The target was an OmpH-like outer membrane protein from Anatilimnocola.

Target sequence: MTYTSTRLLLGVLAVACAVPSPLTAQDKPAELPIAVLNLDKVFAGYTKHSDRLQPLRDSAKELDETVQIRQVELETAANQMRKSPPGSPDQQRAQGQLIKLQNDLRQFVEQERQKLQKREVVILITTQRDIDEQLKKICQARGLKLVLRQNSPPDENQPLQELVKNLGRDVIYQDGLDITDDVLKALNETESK

Starting minibinder sequence: SENMKLLTKLIKLMKKEFGLSSKERRELARAHVGKAMNGVPAAELLEGLLNQMNARGLDDKEPQDKFFDAAEEEFKEFGLEDQFEEAREVYRKR

All structures and binding outcomes described here were predicted computationally, and none was measured.

## Variant 1

Lys12→Thr/Ala29→Asp/Arg30→Val altered the binder's first two helices. Lys12 had bonded to target Glu62 and Thr66, Ala29 lay against target Val72, and Arg30 paired with target Glu75. Predicted affinity was much lower than for the starting design. No reliable complex emerged, possibly because aspartate brought a charge against nonpolar Val72.

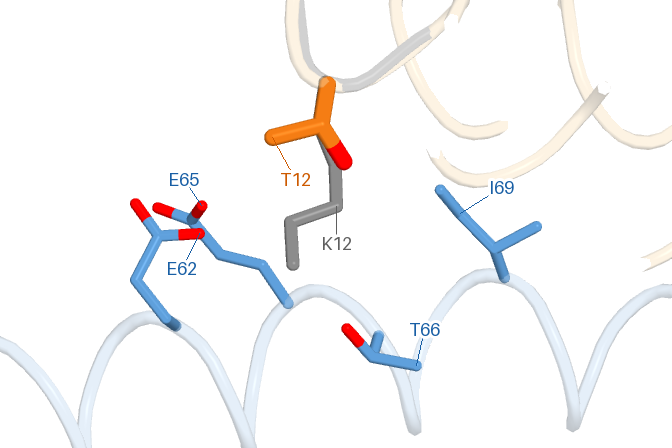
Lys12→Thr overlaid on the starting pose, with the old side chain gray, the new orange, and target Glu62, Glu65, Thr66 and Ile69 blue. Dashes in these pictures mark polar contacts in a single prediction; the text counts only contacts that most of the models share.

## Variant 2

In Lys5→Asp/Lys12→Ile/Arg26→Lys, Lys5 had lacked a stable partner, Lys12 bonded to target Glu62 and Thr66, and Arg26 grazed target Val72. The predicted effect was positive, and this variant became the incumbent. Asp5 formed a salt bridge with target Arg70, Lys26 rested on Val72, and Ile12 lay across target Glu62, Glu65, Thr66 and Ile69. Nonpolar packing may have outweighed the lost polar bonds, although no substitution was tested alone.

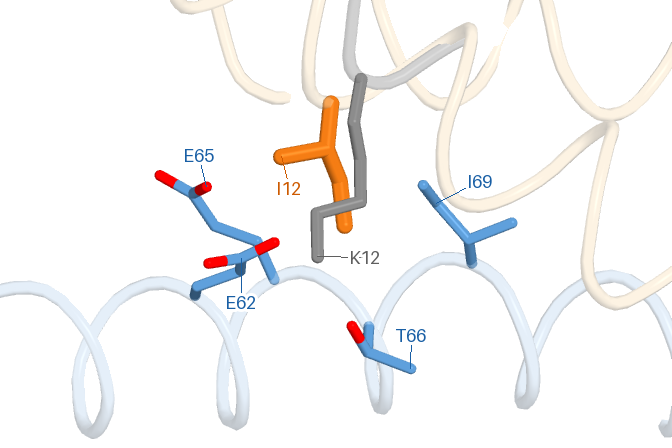
Lys12→Ile beside target Glu62, Glu65, Thr66 and Ile69.

## Variant 3

Met4→Leu/Asp5→Glu/Ile11→Tyr changed the first helix, where Met4 touched target Arg70 and Glu73, Asp5 paired with Arg70, and Ile11 met target Ile69. The combination was expected to reduce affinity sharply. Without a dependable pose, crowding of Ile69 by the bulky tyrosine remained a conjecture.

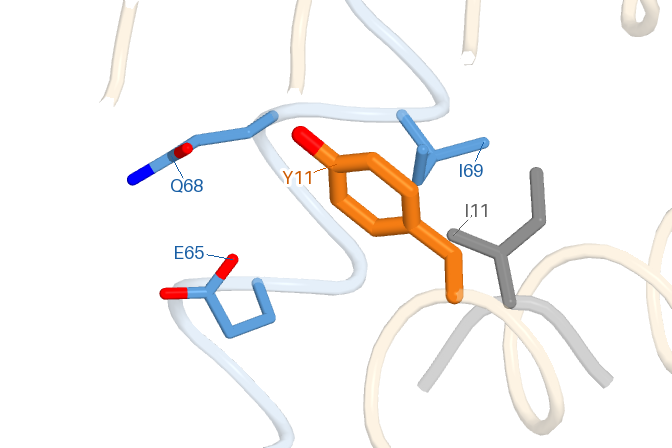
Ile11→Tyr near target Glu65, Gln68 and Ile69.

## Variant 4

Met4→Asp replaced a side chain lying against target Arg70 and Glu73. Predicted affinity was lower than the incumbent's. Asp4 still touched Glu73 but no longer Arg70, so reduced packing and repulsion between carboxylates were likely causes.

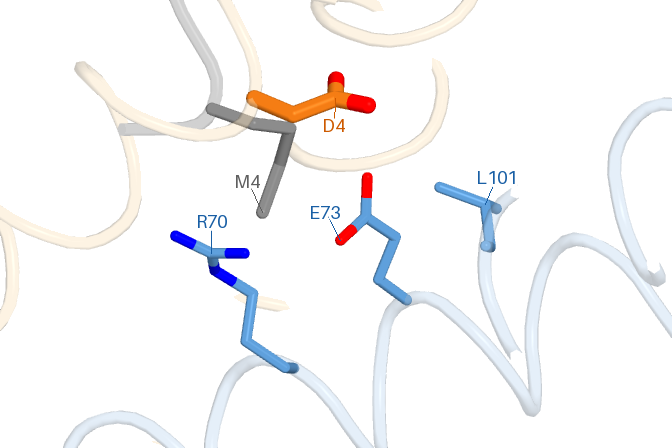
Met4→Asp with target Arg70, Glu73 and Leu101.

## Variant 5

Before Arg30→Gln/Met37→Phe/Val90→Ala, Arg30 contacted target Val72 and Glu75, Met37 contacted target Glu73 and Thr76, and Val90 had no regular target partner. The predicted effect was strongly negative. The binder could not be placed with confidence; losing a salt bridge or exchanging flexible methionine for a rigid ring may have contributed.

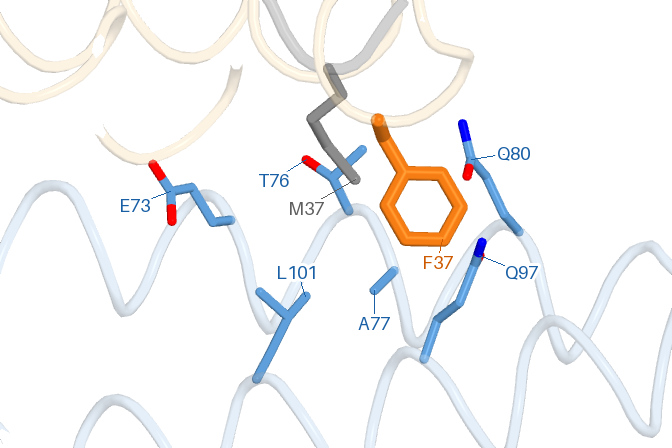
Met37→Phe near target Glu73, Thr76, Ala77 and Gln80.

## Variant 6

Ile11→Leu/Arg25→His/Ala29→Phe replaced residues touching target Ile69, Gln68 and Val72, respectively. Predicted affinity was far lower, and no convincing complex was obtained. Phenylalanine may have been too large for the space alanine occupied, though its effect was not isolated.

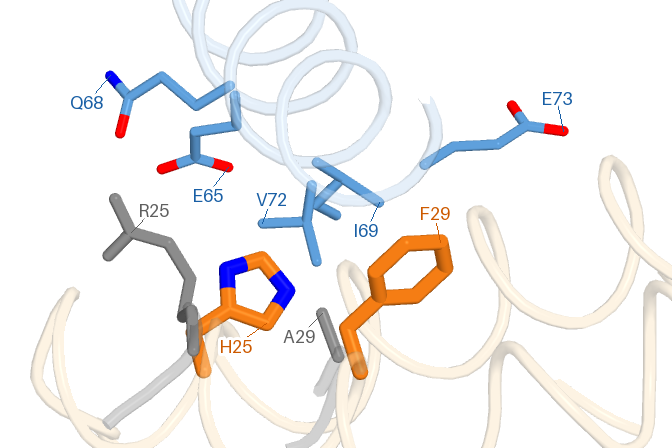
Ala29→Phe and Arg25→His with target Gln68, Ile69 and Val72.

## Variant 7

Ile11→Val/Ile12→Met/Arg30→Lys altered both isoleucines contacting target Ile69 and the arginine paired with target Glu75. These conservative substitutions were expected to reduce affinity. Val11 and Met12 still reached Ile69, but Met12 missed target Thr66 and Lys30 lacked the salt bridge, either of which could have mattered. Binder Arg25 also switched from target Gln68 to Glu65.

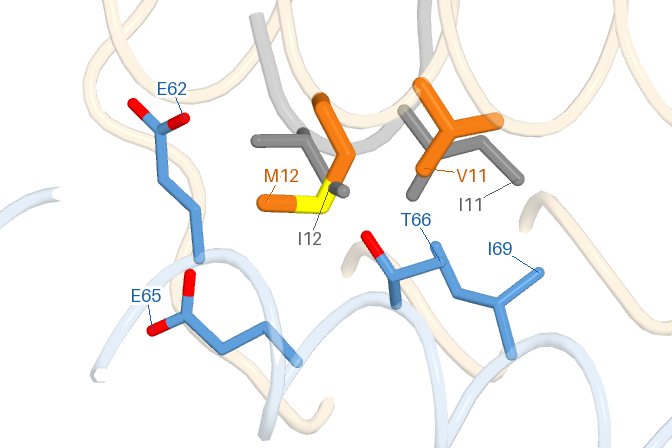
Ile12→Met and Ile11→Val beside target Glu62, Glu65, Thr66 and Ile69.

## Variant 8

Of the binder residues changed in Arg25→Lys/Glu73→Lys/Arg88→Lys, only Arg25 had steadily engaged the target, through a hydrogen bond to Gln68. Predicted affinity was higher, and all three substitutions were retained. Lys25 kept that bond, packed along target Glu65, Gln68 and Ile69, and formed a salt bridge with Glu65. Gln68 gained contact with binder Lys26 but lost its bond to binder Ser22. The closer fit of Lys25 was a plausible cause, although the other substitutions could have contributed.

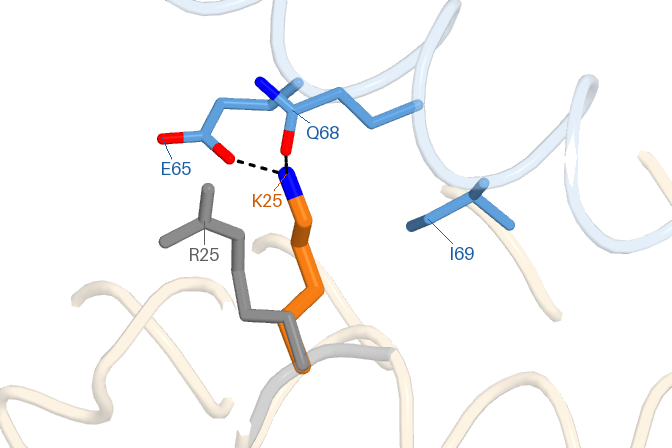
Arg25→Lys against target Glu65, Gln68 and Ile69.

## Variant 9

Phe68→Trp enlarged a residue in the binder's fourth helix that lacked stable target contacts. The predicted effect was neutral, and the incumbent stood. Tryptophan likewise found no partner, which probably explained the result.

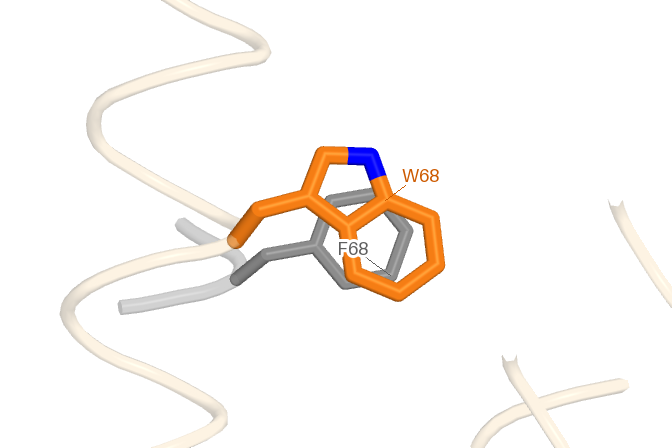
Phe68→Trp, with no target residue near enough to draw.

## Variant 10

In Met4→Lys/Lys15→Tyr/Asn38→Ser, Met4 had touched target Glu73, Lys15 paired with target Glu65, and Asn38 had no consistent partner. The predicted effect was negative. Lys4 formed a salt bridge with Glu73 but approached positively charged target Arg70, while Tyr15 offered Glu65 a hydrogen bond in place of an ion pair. Either trade may have been costly.

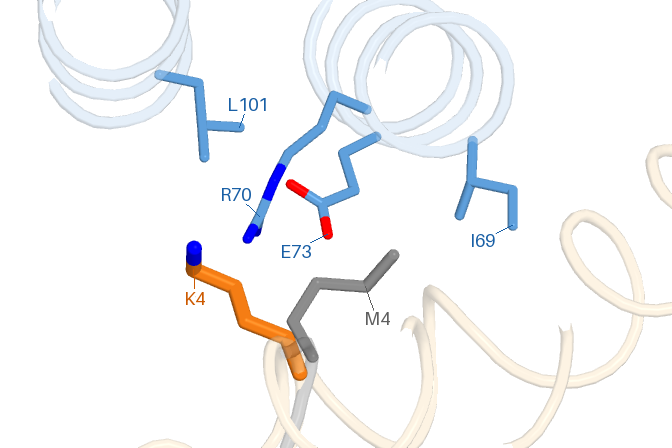
Met4→Lys near target Ile69, Arg70 and Glu73.

## Variant 11

Lys25→Met removed the amine bonded to target Glu65 and Gln68 from a side chain that also touched target Ile69. This single substitution was expected to enhance affinity and was carried forward. Met25 packed against the same residues without polar bonds, and binder Ala29 now reached Ile69. The site apparently valued nonpolar contact over charge, perhaps because methionine is cheaper to withdraw from water.

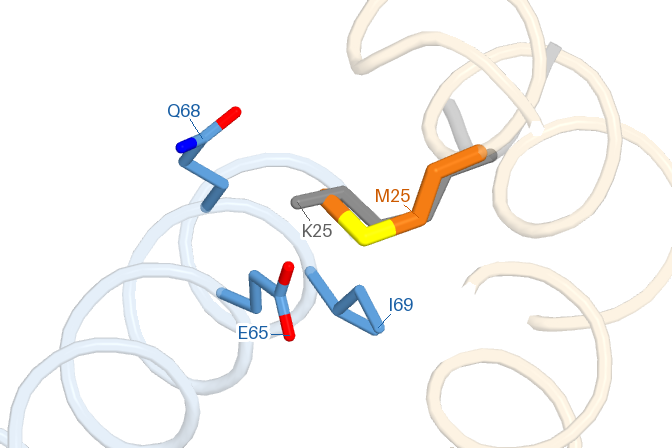
Lys25→Met against target Glu65, Gln68 and Ile69.

## Variant 12

Before Met4→His/Lys15→Asn/Lys26→Leu, Met4 lay against target Arg70 and Glu73, Lys15 paired with target Glu65, and Lys26 brushed target Gln68. Predicted affinity was lower. His4 and Asn15 hydrogen-bonded to Glu73 and Glu65, respectively, and Leu26 settled against Gln68. These gains seemingly did not repay the loss of the salt bridge and of packing at target Arg70 and Thr76.

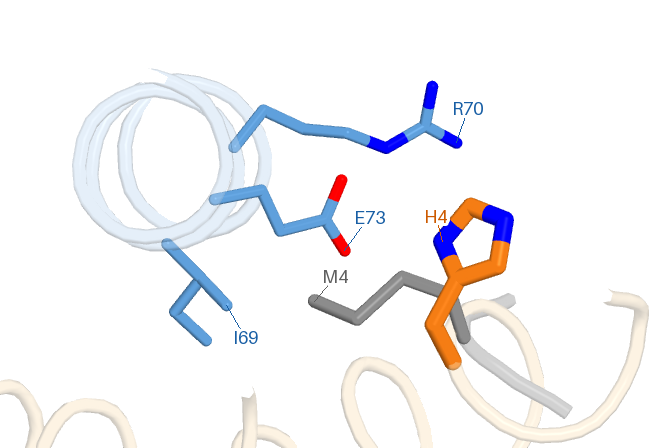
Met4→His beside target Ile69, Arg70 and Glu73.

## Variant 13

Leu6→Ile/Gln52→Asp/Gln64→Met involved binder residues without persistent target contacts. Predicted affinity was essentially unchanged, and the variant was not retained. The replacements also stayed clear of the target, although binder Val33 lost contact with target Glu73.

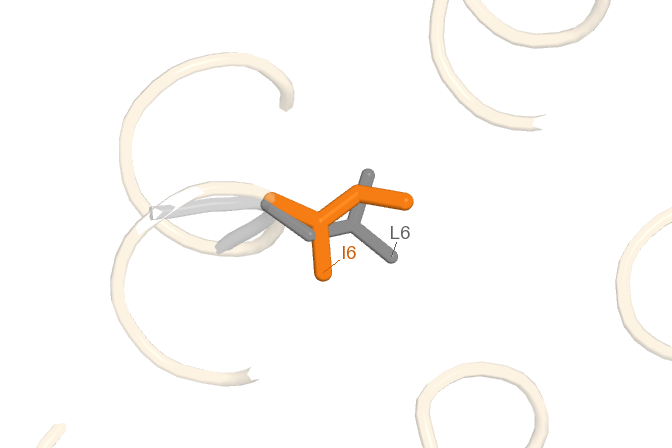
Leu6→Ile, with no target residue within drawing range.

## Variant 14

In Lys15→Arg/Arg30→Ala/Val33→Leu, Lys15 had paired with target Glu65, Arg30 by now touched only target Val72, and Val33 met target Glu73 and Thr76. The predicted effect was negative. Arg15 and Leu33 kept those partners, but Ala30 scarcely reached Val72. Binder Met25 and Ala29 both lost contact with target Ile69, suggesting looser central packing that new polar bonds elsewhere could not offset.

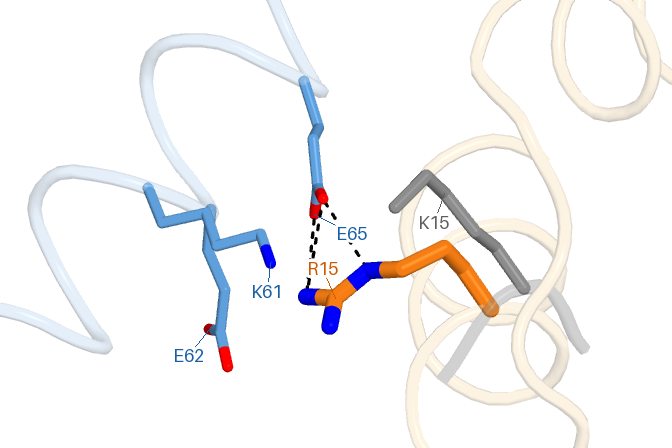
Lys15→Arg with target Lys61, Glu62 and Glu65.

## Variant 15

Thr8→Ile/Met25→Leu/Arg30→Lys replaced Thr8, which touched target Thr66 and Ile69, Met25, which spanned target Glu65, Gln68 and Ile69, and Arg30, which met target Val72. Predicted affinity was comparable, so the incumbent remained. Each replacement preserved those contacts, probably accounting for the tolerance, and Ile8 reached target Arg70 as binder Met4 lost it.

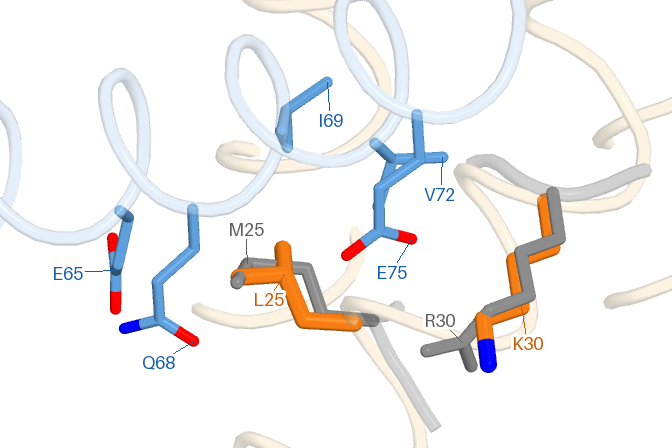
Met25→Leu and Arg30→Lys near target Glu65, Gln68, Ile69 and Val72.

## Variant 16

Before Thr8→Glu/Ala29→Ile/Val33→Glu, Thr8 and Ala29 shared target Ile69, while Val33 rested on target Glu73 and Thr76. The substitutions were expected to reduce affinity greatly. Ile29 kept alanine's partners, Glu8 paired with target Arg70 but approached Glu73, and Glu33 hydrogen-bonded to Thr76. Binder Met37 lost both Glu73 and Thr76, suggesting that added negative charge disturbed packing on this acidic surface.

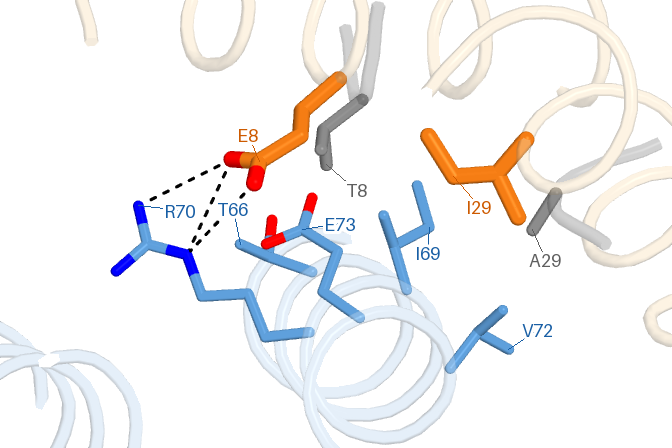
Thr8→Glu and Ala29→Ile with target Ile69, Arg70, Val72 and Glu73.

## Variant 17

Asp5→Lys/Met25→Leu/Arg30→Val changed the aspartate paired with target Arg70 and residues touching target Ile69 and Val72, respectively. The predicted effect was roughly neutral, leaving the incumbent in place. Lys5 found no stable partner, whereas Leu25 and Val30 maintained the packing, suggesting that the salt bridge was dispensable here.

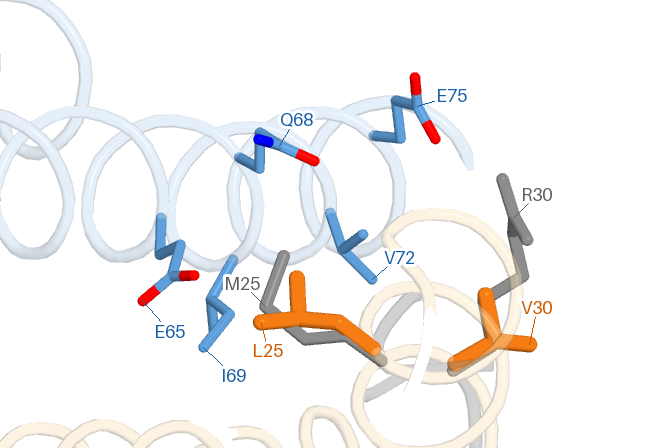
Met25→Leu and Arg30→Val near target Glu65, Gln68, Ile69 and Val72.

## Variant 18

In Lys26→Ser/Ala29→Glu/Arg30→Gln, Lys26 had skimmed target Gln68, Ala29 sat against target Ile69 and Val72, and Arg30 also touched Val72. Predicted affinity was much lower. No trustworthy pose resulted, but as in variant 1, a carboxylate facing nonpolar residues was a plausible cause.

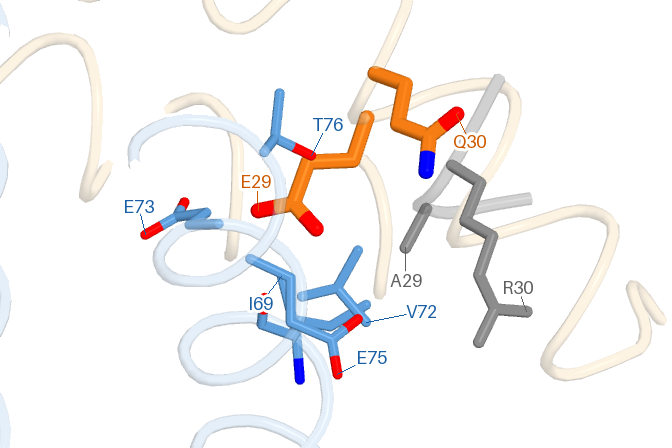
Ala29→Glu and Arg30→Gln with target Ile69, Val72, Glu73 and Glu75.

## Final design and target preferences

The best design was variant 11, with predicted affinity far higher than the starting binder's. It carried Lys5→Asp/Lys12→Ile/Arg25→Met/Arg26→Lys/Glu73→Lys/Arg88→Lys.

Final sequence: SENMDLLTKLIILMKKEFGLSSKEMKELARAHVGKAMNGVPAAELLEGLLNQMNARGLDDKEPQDKFFDAAEKEFKEFGLEDQFEEAKEVYRKR

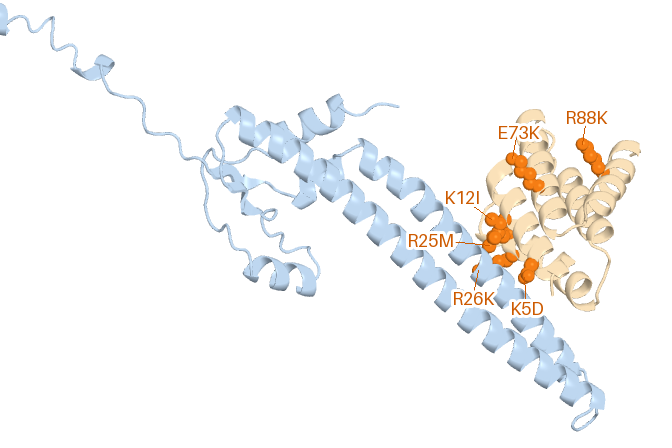
The final complex, with the target pale blue, the binder pale orange and side chains differing from the start as orange spheres.

Despite the target's many glutamates, the predictions favored largely nonpolar packing by the binder's first two helices around target Ile69 and Val72. On the binder, this meant isoleucine at 11 and 12, methionine or leucine at 25, threonine or isoleucine at 8, and alanine at 29, flanked by Met4, Val33 and Met37. Position 30 accepted arginine, lysine or valine in the later designs, each reaching target Val72. Salt bridges suited the edges, where binder Lys15 met target Glu65 and the apparently optional Asp5 met target Arg70.

The predictions disfavored aspartate at binder position 4. Less certainly, because they appeared only in combinations, they also argued against acidic residues at 8, 29 and 33 and aromatic rings at 11, 29 and 37.